Q: The target is the GAT domain of human ADP-ribosylation factor-binding protein GGA3: DEEKSKLLAKLLKSKNPDDLQEANKLIKSMVKEDEARIQKVTKRLHTLEEVNNNVRLLSEMLLHYSQEDSSDGDRELMKELFDQCENKRRTLFKLASETEDNDNSLGDILQASDNLSRVINSYKTIIE

The starting antibody Fv, numbered sequentially along its heavy (H:) and light (L:) chains, is: VH: QVQLQESGPGLVKPSETLSLTCTVSGFSVSRGIWHWVRQAPGKGLEWLGVILPGALTEYNTPFTSRLTISVDTSKNQFSLKLSSVTAADTAVYYCARDRRSALGHWGQGTLVTVSS VL: EIVLTQSPDFQSVTPKEKVTITCRASQSIDDDLHWYQQKPDQSPKLLIKHASELVSGIPSRFSGSGSGTDFTLTINSLEAEDAATYYCQQYDDGDWTFGQGTKLEIK

In silico complex, binder last:
């Protein structure tokens, strides 16, 4: 935050002990905000990785699906992966909802949404 | 500033498909979460469905077999199609933008009447 | 499905008085409850988000409170322009719903 950085610089130049105490409080606040931001980014990346992995796995199985050659075990696994992909829809809605308009990570969320939608539709077309 | 405007036919015959478009200004349709909500005359608000960029959708349960929401990024629009309409589908239809599960931007609404 | 029940359905009110509208959820929804004002022939207008966050540009006489299942919208000093229908709305796990509405009229 540029305003907080400018305020901090001004407070650190002051001879007033009250301003230096205020600078210390501001520093602690800025560190806490950075830690929260890092934690949020990490959780978002983990969530997107889970979605992309589920999509990749289901896509791979659909690519190699044959009604004649695929086993009952393969069909059951695809159903399980499809159900997991269906559950990830709501996870992406929540993640997108929590993302600010100007957040650069929105593009990654939109791409995951598109990939998820395509694999869900592919499963329905091929299997159902 | 985000602006939404509904458009489409005001009269639809029973059993046909109701088709509406929401034109988005001041914001990219591909970067938002978009809803359709309707209100029958003299009645309350009824949520219809939502679309996330990348074409992921959720629909209100009674409408899952009849409702399709889609996005056209080239026109910066999203759309609603409701098939097999009856008089019960007569309502004012609103499009709205979602942020953190709250609908902060709404279109003006467009009345659609289902009648022979 | 989560049902939102508002109370009262209708209230005739006097300007300058305090008005309270309640919204009860059939299950806990934490603070994911939002309030809208709709005047005749107009689109709904978001007033309060997440139970208690006043939207920028909304007069400070409006406030919201509550969490879990019981929520309240308060208008501390009613103005004539506040005659409208008020809706609560929630989102929980893919389930967007509105309350049935509360209509306020000025005496």
């Amino acid at each position: 935050d540029e305003e907080k950085s400018k305020l901090l610089a001004k407070l650190l130049k002051s001879k007033n002990p009250d301003d230096l105490q205020e600078a210390n409080k501001l520093i602690k606040s800025m560190v806490k905000e950075d830690e929260a931001r890092i934690q949020k980014v990490t959780k978002r990346l983990h969530t997107l990785e889970e979605v992309n992995n589920n999509v990749r796995l289901l896509s791979e199985m659909l690519l190699h699906y044959s009604q004649e050659d695929s086993s009952d075990g393969d069909r059951e696994l695809m159903k399980e992966l499809f159900d997991q992909c269906e559950n990830k829809r709501r996870t992406l809605f929540k993640l997108a909802s929590e993302t600010e308009d100007n957040d650069n990570s929105l593009g990654d969320i939109l791409q995951a949404s598109d990939n998820l939608s395509r694999v869900i539709n592919s499963y329905k077309t091929i299997i159902e | 500033q985000v602006q939404l405007q509904e458009s489409g036919p005001g009269l639809v015959k029973p059993s046909e498909t109701l088709s509406l478009t929401c034109t988005v200004s001041g914001f990219s349709v591909s970067r938002g979460i978009w809803h359709w909500v309707r209100q029958a005359p003299g009645k309350g608000l009824e949520w219809l469905g939502v679309i996330l960029p990348g074409a992921l959708t959720e629909y209100n349960t009674p409408f899952t077999s009849r409702l399709t929401i889609s996005v056209d990024t080239s026109k910066n629009q999203f759309s609603l199609k409701l098939s097999s309409v009856t008089a019960a589908d007569t309502a004012v239809y609103y499009c709205a933008r979602d942020r953190r599960s709250a609908l902060g931007h709404w279109g003006q609404g467009t009345l659609v009447t289902v009648s022979s | 499905e989560i049902v939102l029940t508002q109370s009262p359905d209708f209230q005739s009110v006097t300007p300058k008085e305090k008005v309270t509208i309640t919204c009860r959820a059939s299950q806990s929804i934490d603070d994911d409850l939002h309030w809208y004002q709709q005047k005749p022939d107009q689109s709904p207008k978001l007033l309060i988000k997440h139970a208690s966050e006043l939207v920028s540009g909304i007069p400070s006489r409006f406030s919201g409170s509550g969490s879990g299942t019981d929520f309240t919208l308060t208008i501390n000093s009613l103005e004539a322009e506040d005659a409208a229908t008020y809706y609560c709305q929630q989102y929980d796990d893919g389930d967007w719903t509105f309350g049935q509405g509360t209509k306020l009229e000025i005496k």

A: Every structure and every effect on binding here is a computed prediction, not a measurement.

Q: The first trial is H:R99N in CDR-H3, where the arginine forms salt bridges with target Glu100 and Asp101. What happens?

A: Predicted affinity is lower, and the antibody cannot be placed reliably. Asparagine is short and neutral, so it probably cannot replace arginine against this acidic loop.

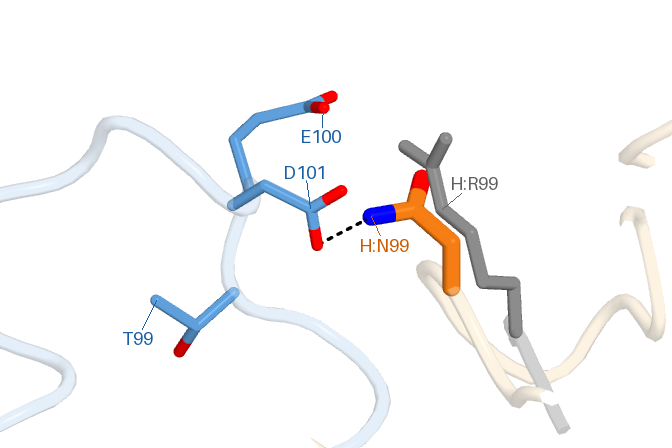
H:R99N beside target Glu100 and Asp101, with the old side chain gray, the new one orange and target residues blue. Throughout, dashed lines are the polar contacts of just the one model drawn; a bond that most other predictions lack is treated as absent in the text.

Q: What about H:S30Y/H:G54Y/H:R100S? On the target, H:Ser30 only grazes Leu110, H:Gly54 brushes Ser113, Asp114 and Ser117, and H:Arg100 just reaches Ser97.

A: This is a poorer predicted binder, with no dependable binding mode. The tyrosines may crowd the helix, but no change is isolated.

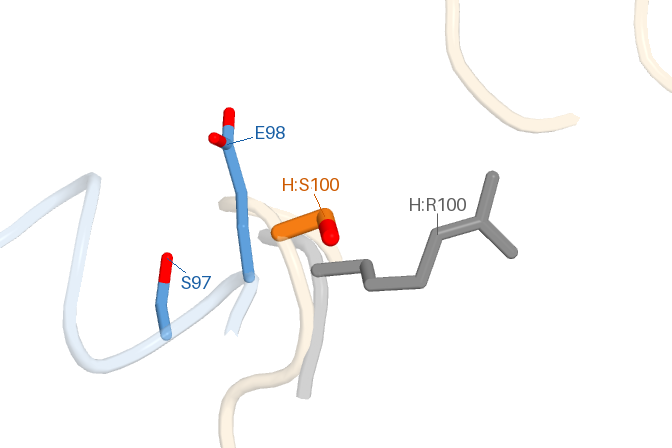
H:R100S near target Ser97 and Glu98.

Q: H:Val50 in CDR-H2 rests against target Phe93. How does H:V50F fare?

A: Predicted affinity is about the same, so the starting design remains the incumbent. Phenylalanine also meets Phe93. H:Ile33 gains contact with that ring while H:Leu52 loses it, suggesting that the packing is merely redistributed.

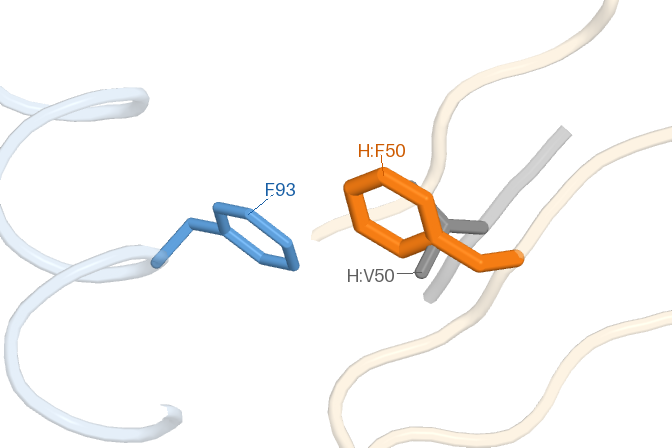
H:V50F beside target Phe93.

Q: In the same loop, H:Leu56 lies against target Arg89, Leu92, Phe93, Leu116 and Ser117. What does H:L56W do?

A: The prediction hardly moves, and leucine stays. The complex is too uncertain to show whether tryptophan fits this helical surface.

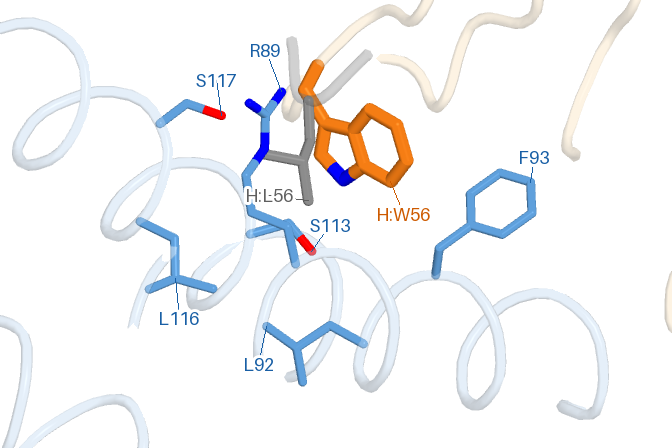
H:L56W among target Arg89, Leu92, Phe93 and Leu116.

Q: Next is H:G54S/L:D93W/L:G94D. H:Gly54 skims the target near Asp114; in CDR-L3, the L:Asp93 backbone hydrogen-bonds to target Arg90, which L:Gly94 grazes.

A: The result is a predicted loss, without a trustworthy structure. Replacing two flexible glycines while adding a bulky ring may strain the loops.

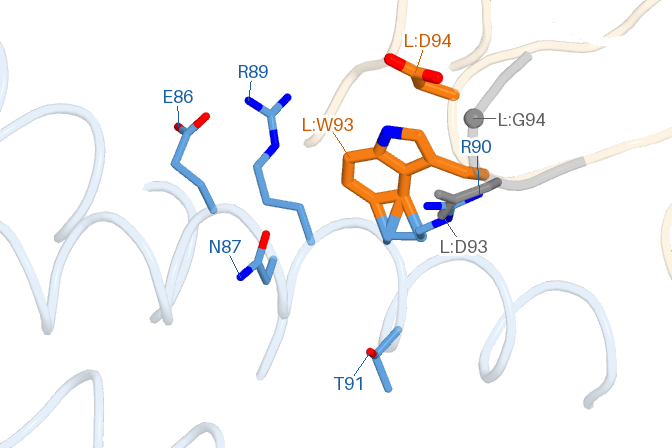
L:D93W/L:G94D near target Arg89 and Arg90.

Q: And H:R31F/H:L52W/H:G54S? Besides the same glycine, this replaces H:Arg31, which hydrogen-bonds to the target Asp101 backbone and touches Leu106, and H:Leu52, which contacts target Phe93, Ala96 and Ser113.

A: The modelled interface deteriorates, leaving no clear arrangement. Phenylalanine cannot make arginine's side-chain hydrogen bond, and tryptophan may be too large, but their effects cannot be separated.

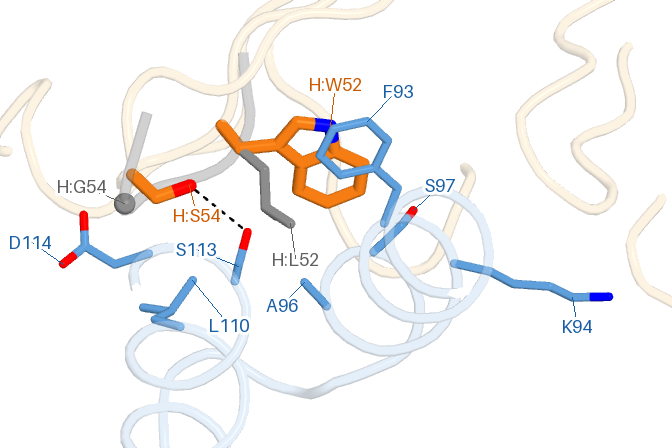
H:L52W/H:G54S with target Phe93, Ala96, Ser113 and Asp114.

Q: H:F27H/H:I33M/H:L56W adds two CDR-H1 changes to the H:Leu56 swap. H:Phe27 leans on target Asp101, and H:Ile33 on Ala96 and Ser97. What follows?

A: Predicted affinity is lower, and the new contacts are uncertain. Since H:L56W alone is roughly neutral, suspicion falls on the CDR-H1 changes or on the combination.

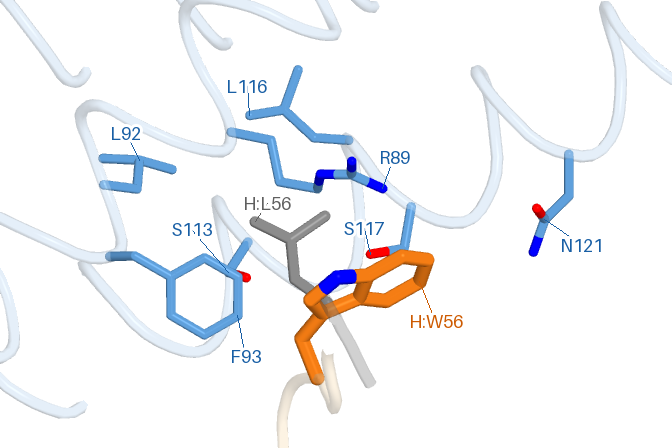
H:L56W with target Arg89, Phe93, Ser117 and Asn121.

Q: How about H:G54R/H:A55S/L:G94S? All three old residues make only glancing contact: H:Gly54 around target Asp114, H:Ala55 with Ser117 and L:Gly94 with Arg90.

A: It brings a large predicted gain and becomes the incumbent. H:Ser55 hydrogen-bonds to Ser117 through both backbone and side chain, L:Ser94 settles against Arg90, and H:Ile33 picks up target Phe93. H:Arg54 only brushes Asp114, although their charges are complementary. The small polar serines may secure the edges of the site, but no single change can be credited.

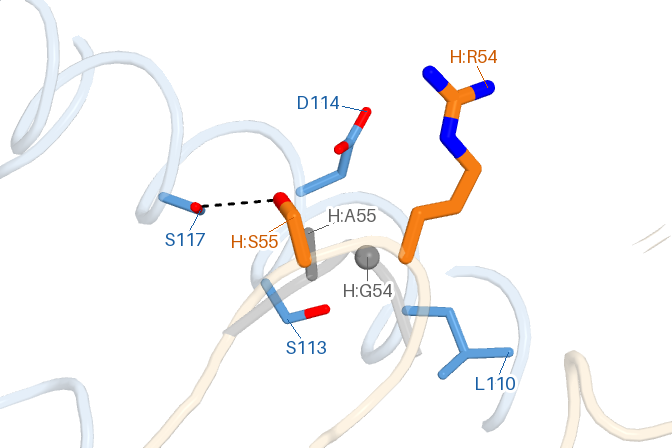
H:G54R/H:A55S beside target Ser113, Asp114 and Ser117.

Q: H:Ile33 now sits against target Phe93, Ala96 and Ser97. What comes of H:I33W?

A: Predicted affinity is far lower, and no convincing complex emerges. The space against this helix probably suits isoleucine's compact, branched shape and cannot hold an indole ring.

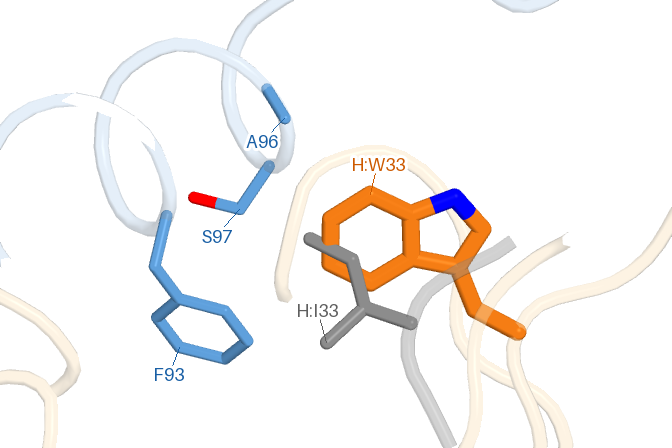
H:I33W facing target Phe93, Ala96 and Ser97.

Q: H:R99H returns to the arginine paired with target Glu100 and Asp101. How does histidine do?

A: It makes a poorer predicted binder. H:His99 has no lasting target contact, and new salt bridges from H:Arg54 to Asp114 and H:Arg100 to Glu100 do not compensate. Like asparagine, the mostly neutral histidine seems to lack the necessary reach and charge.

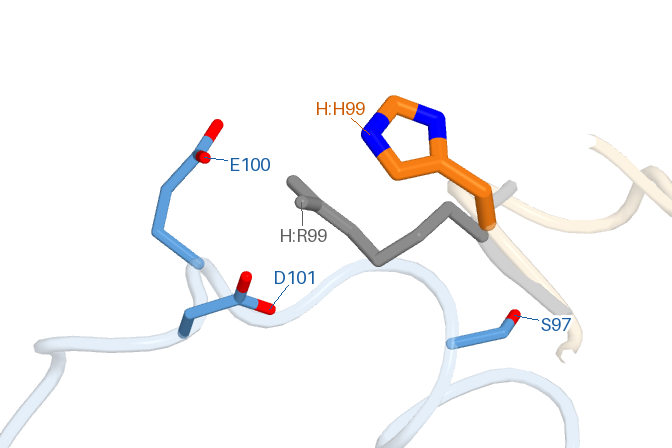
H:R99H near target Glu100 and Asp101.

Q: What of H:L56K/H:R99H/L:S94Y? Along with that arginine, it replaces L:Ser94, against target Arg90, and H:Leu56, on the patch around target Leu92, Phe93 and Leu116.

A: The modelled interface deteriorates. The antibody shifts, with H:Lys56 bridging to target Asp114 and L:Tyr94 lying on Arg90 and Phe93, while H:Phe27 and H:Arg31 let go of Asp101. Lysine may pull the binder toward a new charge partner, though H:R99H is already costly alone.

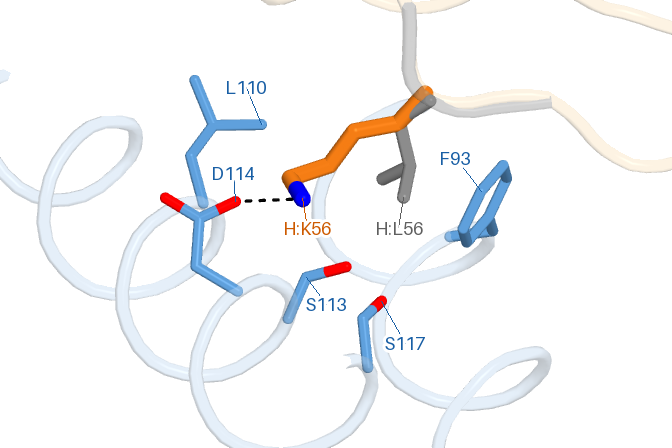
H:L56K near target Phe93, Leu110 and Asp114, with the old binder overlaid on the new pose.

Q: Then comes H:E58A/H:D98Y/L:S94W. H:Glu58 forms a salt bridge with target Arg89 and touches Phe93, H:Asp98 hydrogen-bonds to Ser97, and L:Ser94 meets Arg90.

A: The predicted loss is large, and the binding geometry is unresolved. Removing two acidic partners while adding two bulky rings plausibly harms both polar pairing and fit.

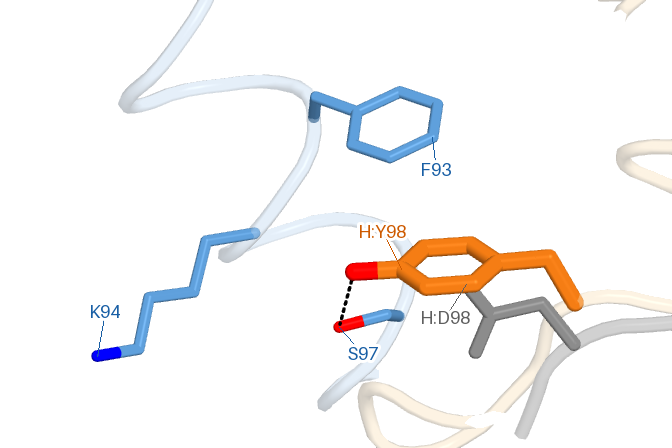
H:D98Y beside target Phe93, Lys94 and Ser97.

Q: And H:I33F/H:L52I/H:T57Y? H:Ile33 and H:Leu52 both press on target Phe93 and Ala96, while H:Thr57 skims Arg89 and Phe93.

A: This is a far poorer predicted binder, with no reliable placement. Reshaping two central hydrophobic residues together may spoil the fit around Phe93, though the tyrosine could contribute.

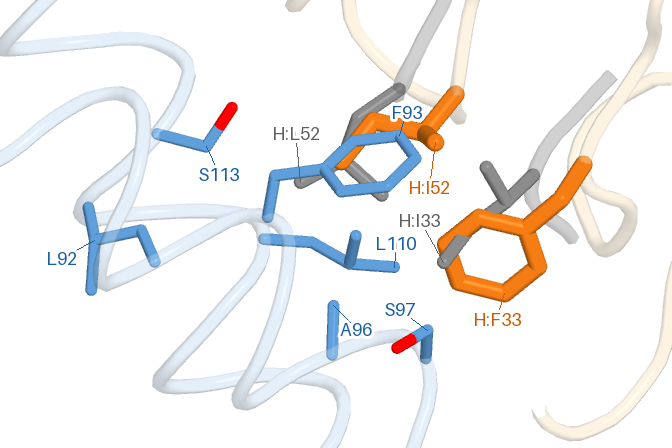
H:I33F/H:L52I around target Phe93, Ala96 and Leu110.

Q: In H:S30M/H:I33S/L:D32Q, H:Ser30 starts out grazing target Leu110, H:Ile33 covers Phe93, Ala96 and Ser97, and L:Asp32 in CDR-L1 has no regular partner. What results?

A: Predicted affinity is lower. H:Ser33 hardly reaches Phe93 and Ala96, H:Met30 only brushes Leu106 and Leu110, and L:Gln32 hydrogen-bonds to target Lys94. H:Arg99 also loses its bridge to Glu100. Reduced hydrophobic packing may help outweigh the new bond.

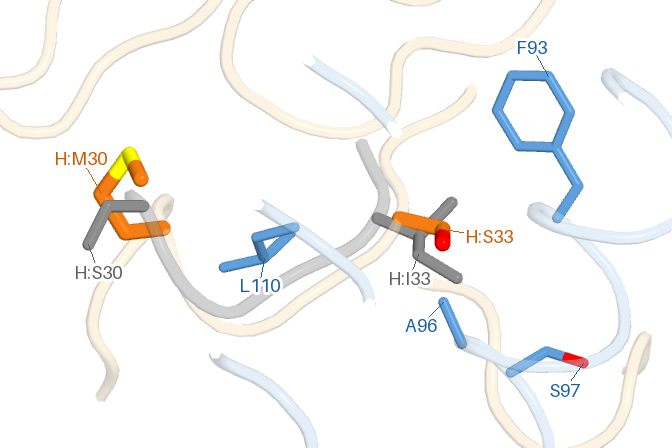
H:S30M/H:I33S with target Phe93, Ala96 and Leu110.

Q: H:L56N puts an amide where leucine spans target Arg89, Leu92, Phe93, Ser113, Leu116 and Ser117. What is the effect?

A: Predicted affinity is essentially level, and the incumbent stays. H:Asn56 hydrogen-bonds to Arg89 and Ser113, and the light chain engages target Lys94, but H:Ser55 loses its bonds to Ser117. The new polar contacts appear to balance those losses and the reduced packing.

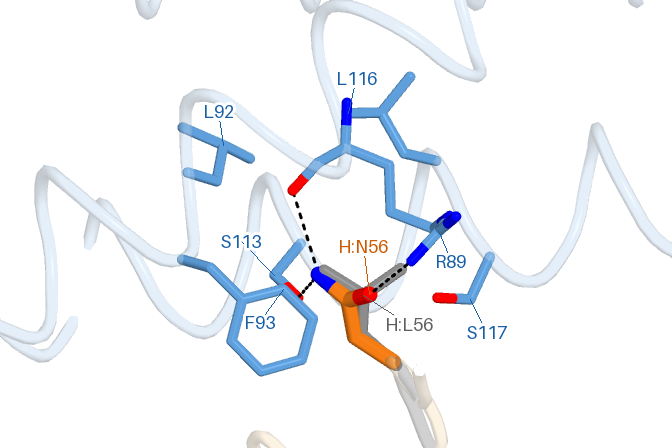
H:L56N among target Arg89, Phe93, Ser113 and Ser117.

Q: H:Arg100 in CDR-H3 holds target Ser97 through backbone hydrogen bonds. What about H:R100Y?

A: A slight predicted gain makes this the incumbent. H:Tyr100 keeps the bond between backbones, lies against target Glu98 and hydrogen-bonds to Glu100. Its ring and hydroxyl probably give the side chain a role that arginine lacks here.

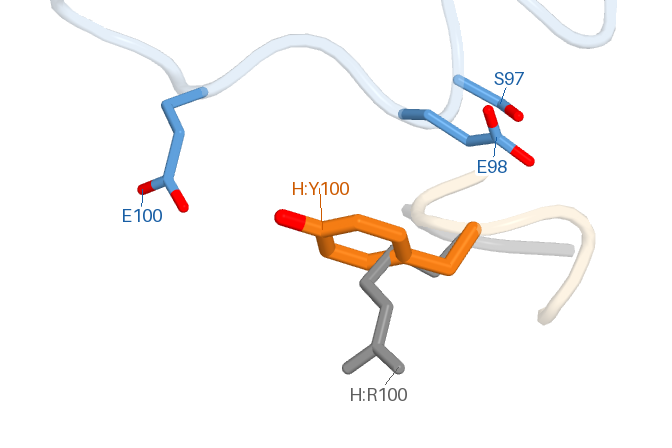
H:R100Y beside target Ser97, Glu98 and Glu100.

Q: H:Ser30 in CDR-H1 still just reaches target Leu110. How does H:S30V turn out?

A: It gives a predicted loss. Valine makes the same marginal contact, while elsewhere H:Glu58 leaves target Phe93 and H:Ser101 gains a bond to Ser97. These contacts offer no clear explanation.

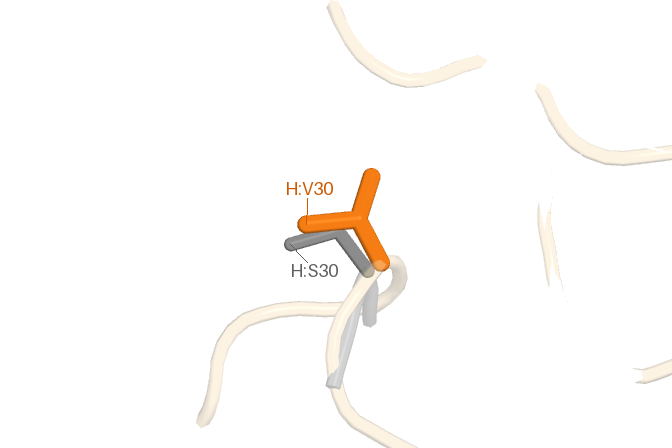
H:S30V, with no target residue near enough to be drawn.

Q: H:S30V/H:Y100T/L:D93K repeats that change, replaces the tyrosine contacting target Ser97, Glu98 and Glu100, and reverses the charge of an aspartate now grazing Arg90. What happens?

A: The modelled interface deteriorates. H:Thr100 keeps only the backbone bond to Ser97, and L:Lys93 bonds to Arg90 through its own backbone. Losing the tyrosine's contacts may matter, but H:S30V is unfavorable by itself.

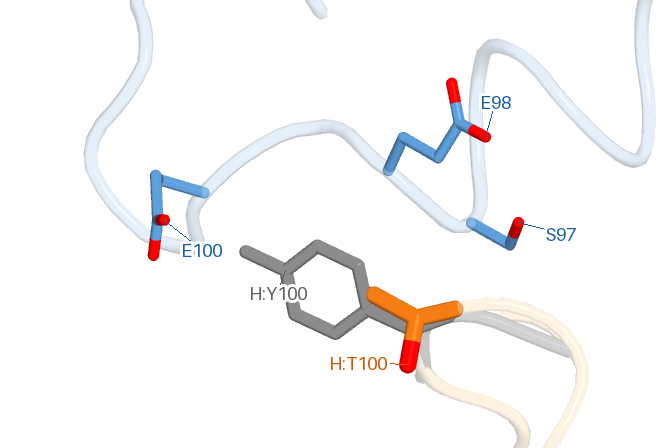
H:Y100T near target Ser97, Glu98 and Glu100.

Q: What does H:V50H do, at the valine lying against target Phe93?

A: Predicted affinity is slightly higher, and the change is kept. Histidine still contacts Phe93, and H:Glu58 gains a hydrogen bond to the target Arg90 backbone. Since phenylalanine brings no gain here, a smaller, more polar ring may suit the neighbors better.

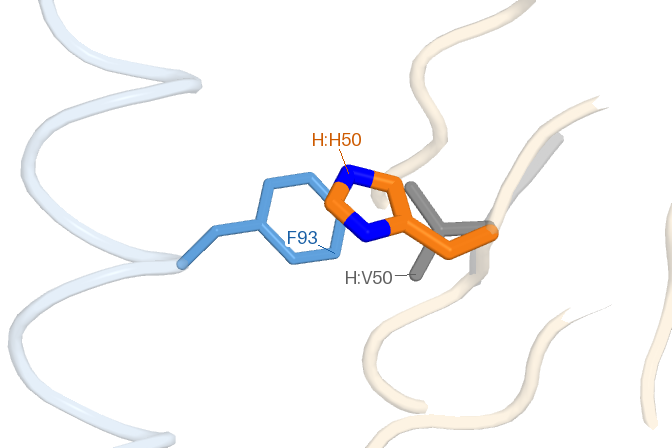
H:V50H beside target Phe93.

Q: Which design is best overall?

A: The one carrying H:V50H/H:G54R/H:A55S/H:R100Y/L:G94S, a far better predicted binder than the start, with a confidently modelled interface: VH: QVQLQESGPGLVKPSETLSLTCTVSGFSVSRGIWHWVRQAPGKGLEWLGHILPRSLTEYNTPFTSRLTISVDTSKNQFSLKLSSVTAADTAVYYCARDRYSALGHWGQGTLVTVSS VL: EIVLTQSPDFQSVTPKEKVTITCRASQSIDDDLHWYQQKPDQSPKLLIKHASELVSGIPSRFSGSGSGTDFTLTINSLEAEDAATYYCQQYDDSDWTFGQGTKLEIK

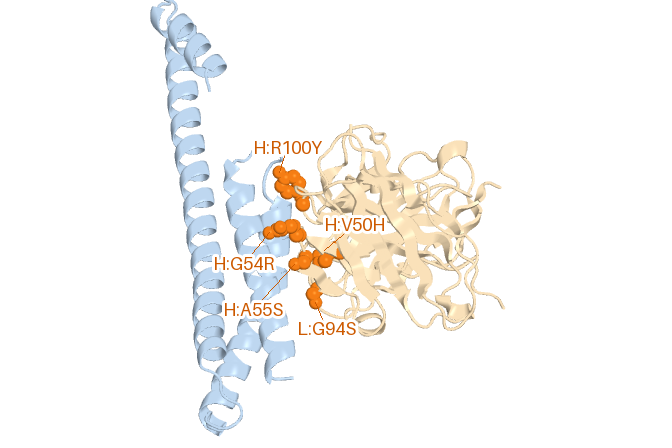
The whole final complex, with the target pale blue, the binder pale orange and side chains that differ from the start as orange spheres.

Q: What does this target want from a binder?

A: The predictions favor medium-sized hydrophobic residues, H:Ile33 and H:Leu52, over target Phe93 and Ala96, with H:His50 alongside. H:Leu56 extends that patch but is more tolerant of replacement. At the acidic target loop, they favor long, positive side chains: H:Arg99 pairs with Glu100 and Asp101, and H:Arg97 with Asp101. H:Phe27 and H:Arg31 support them, and H:Tyr100 adds a little.

Around this center, the favored contacts are polar. H:Arg54, H:Ser55 and L:Ser94, facing target Asp114, Ser117 and Arg90, give the largest predicted gain as a set, while acidic H:Glu58 and L:Asp93 meet the basic patch at Arg89 and Arg90.

The predictions argue against short, neutral replacements for H:Arg99, tryptophan in place of H:Ile33 and valine in place of H:Ser30. Other replacements for H:Ile33 or H:Leu52, and adding several bulky rings at once, also look unfavorable, although that evidence comes only from combined changes.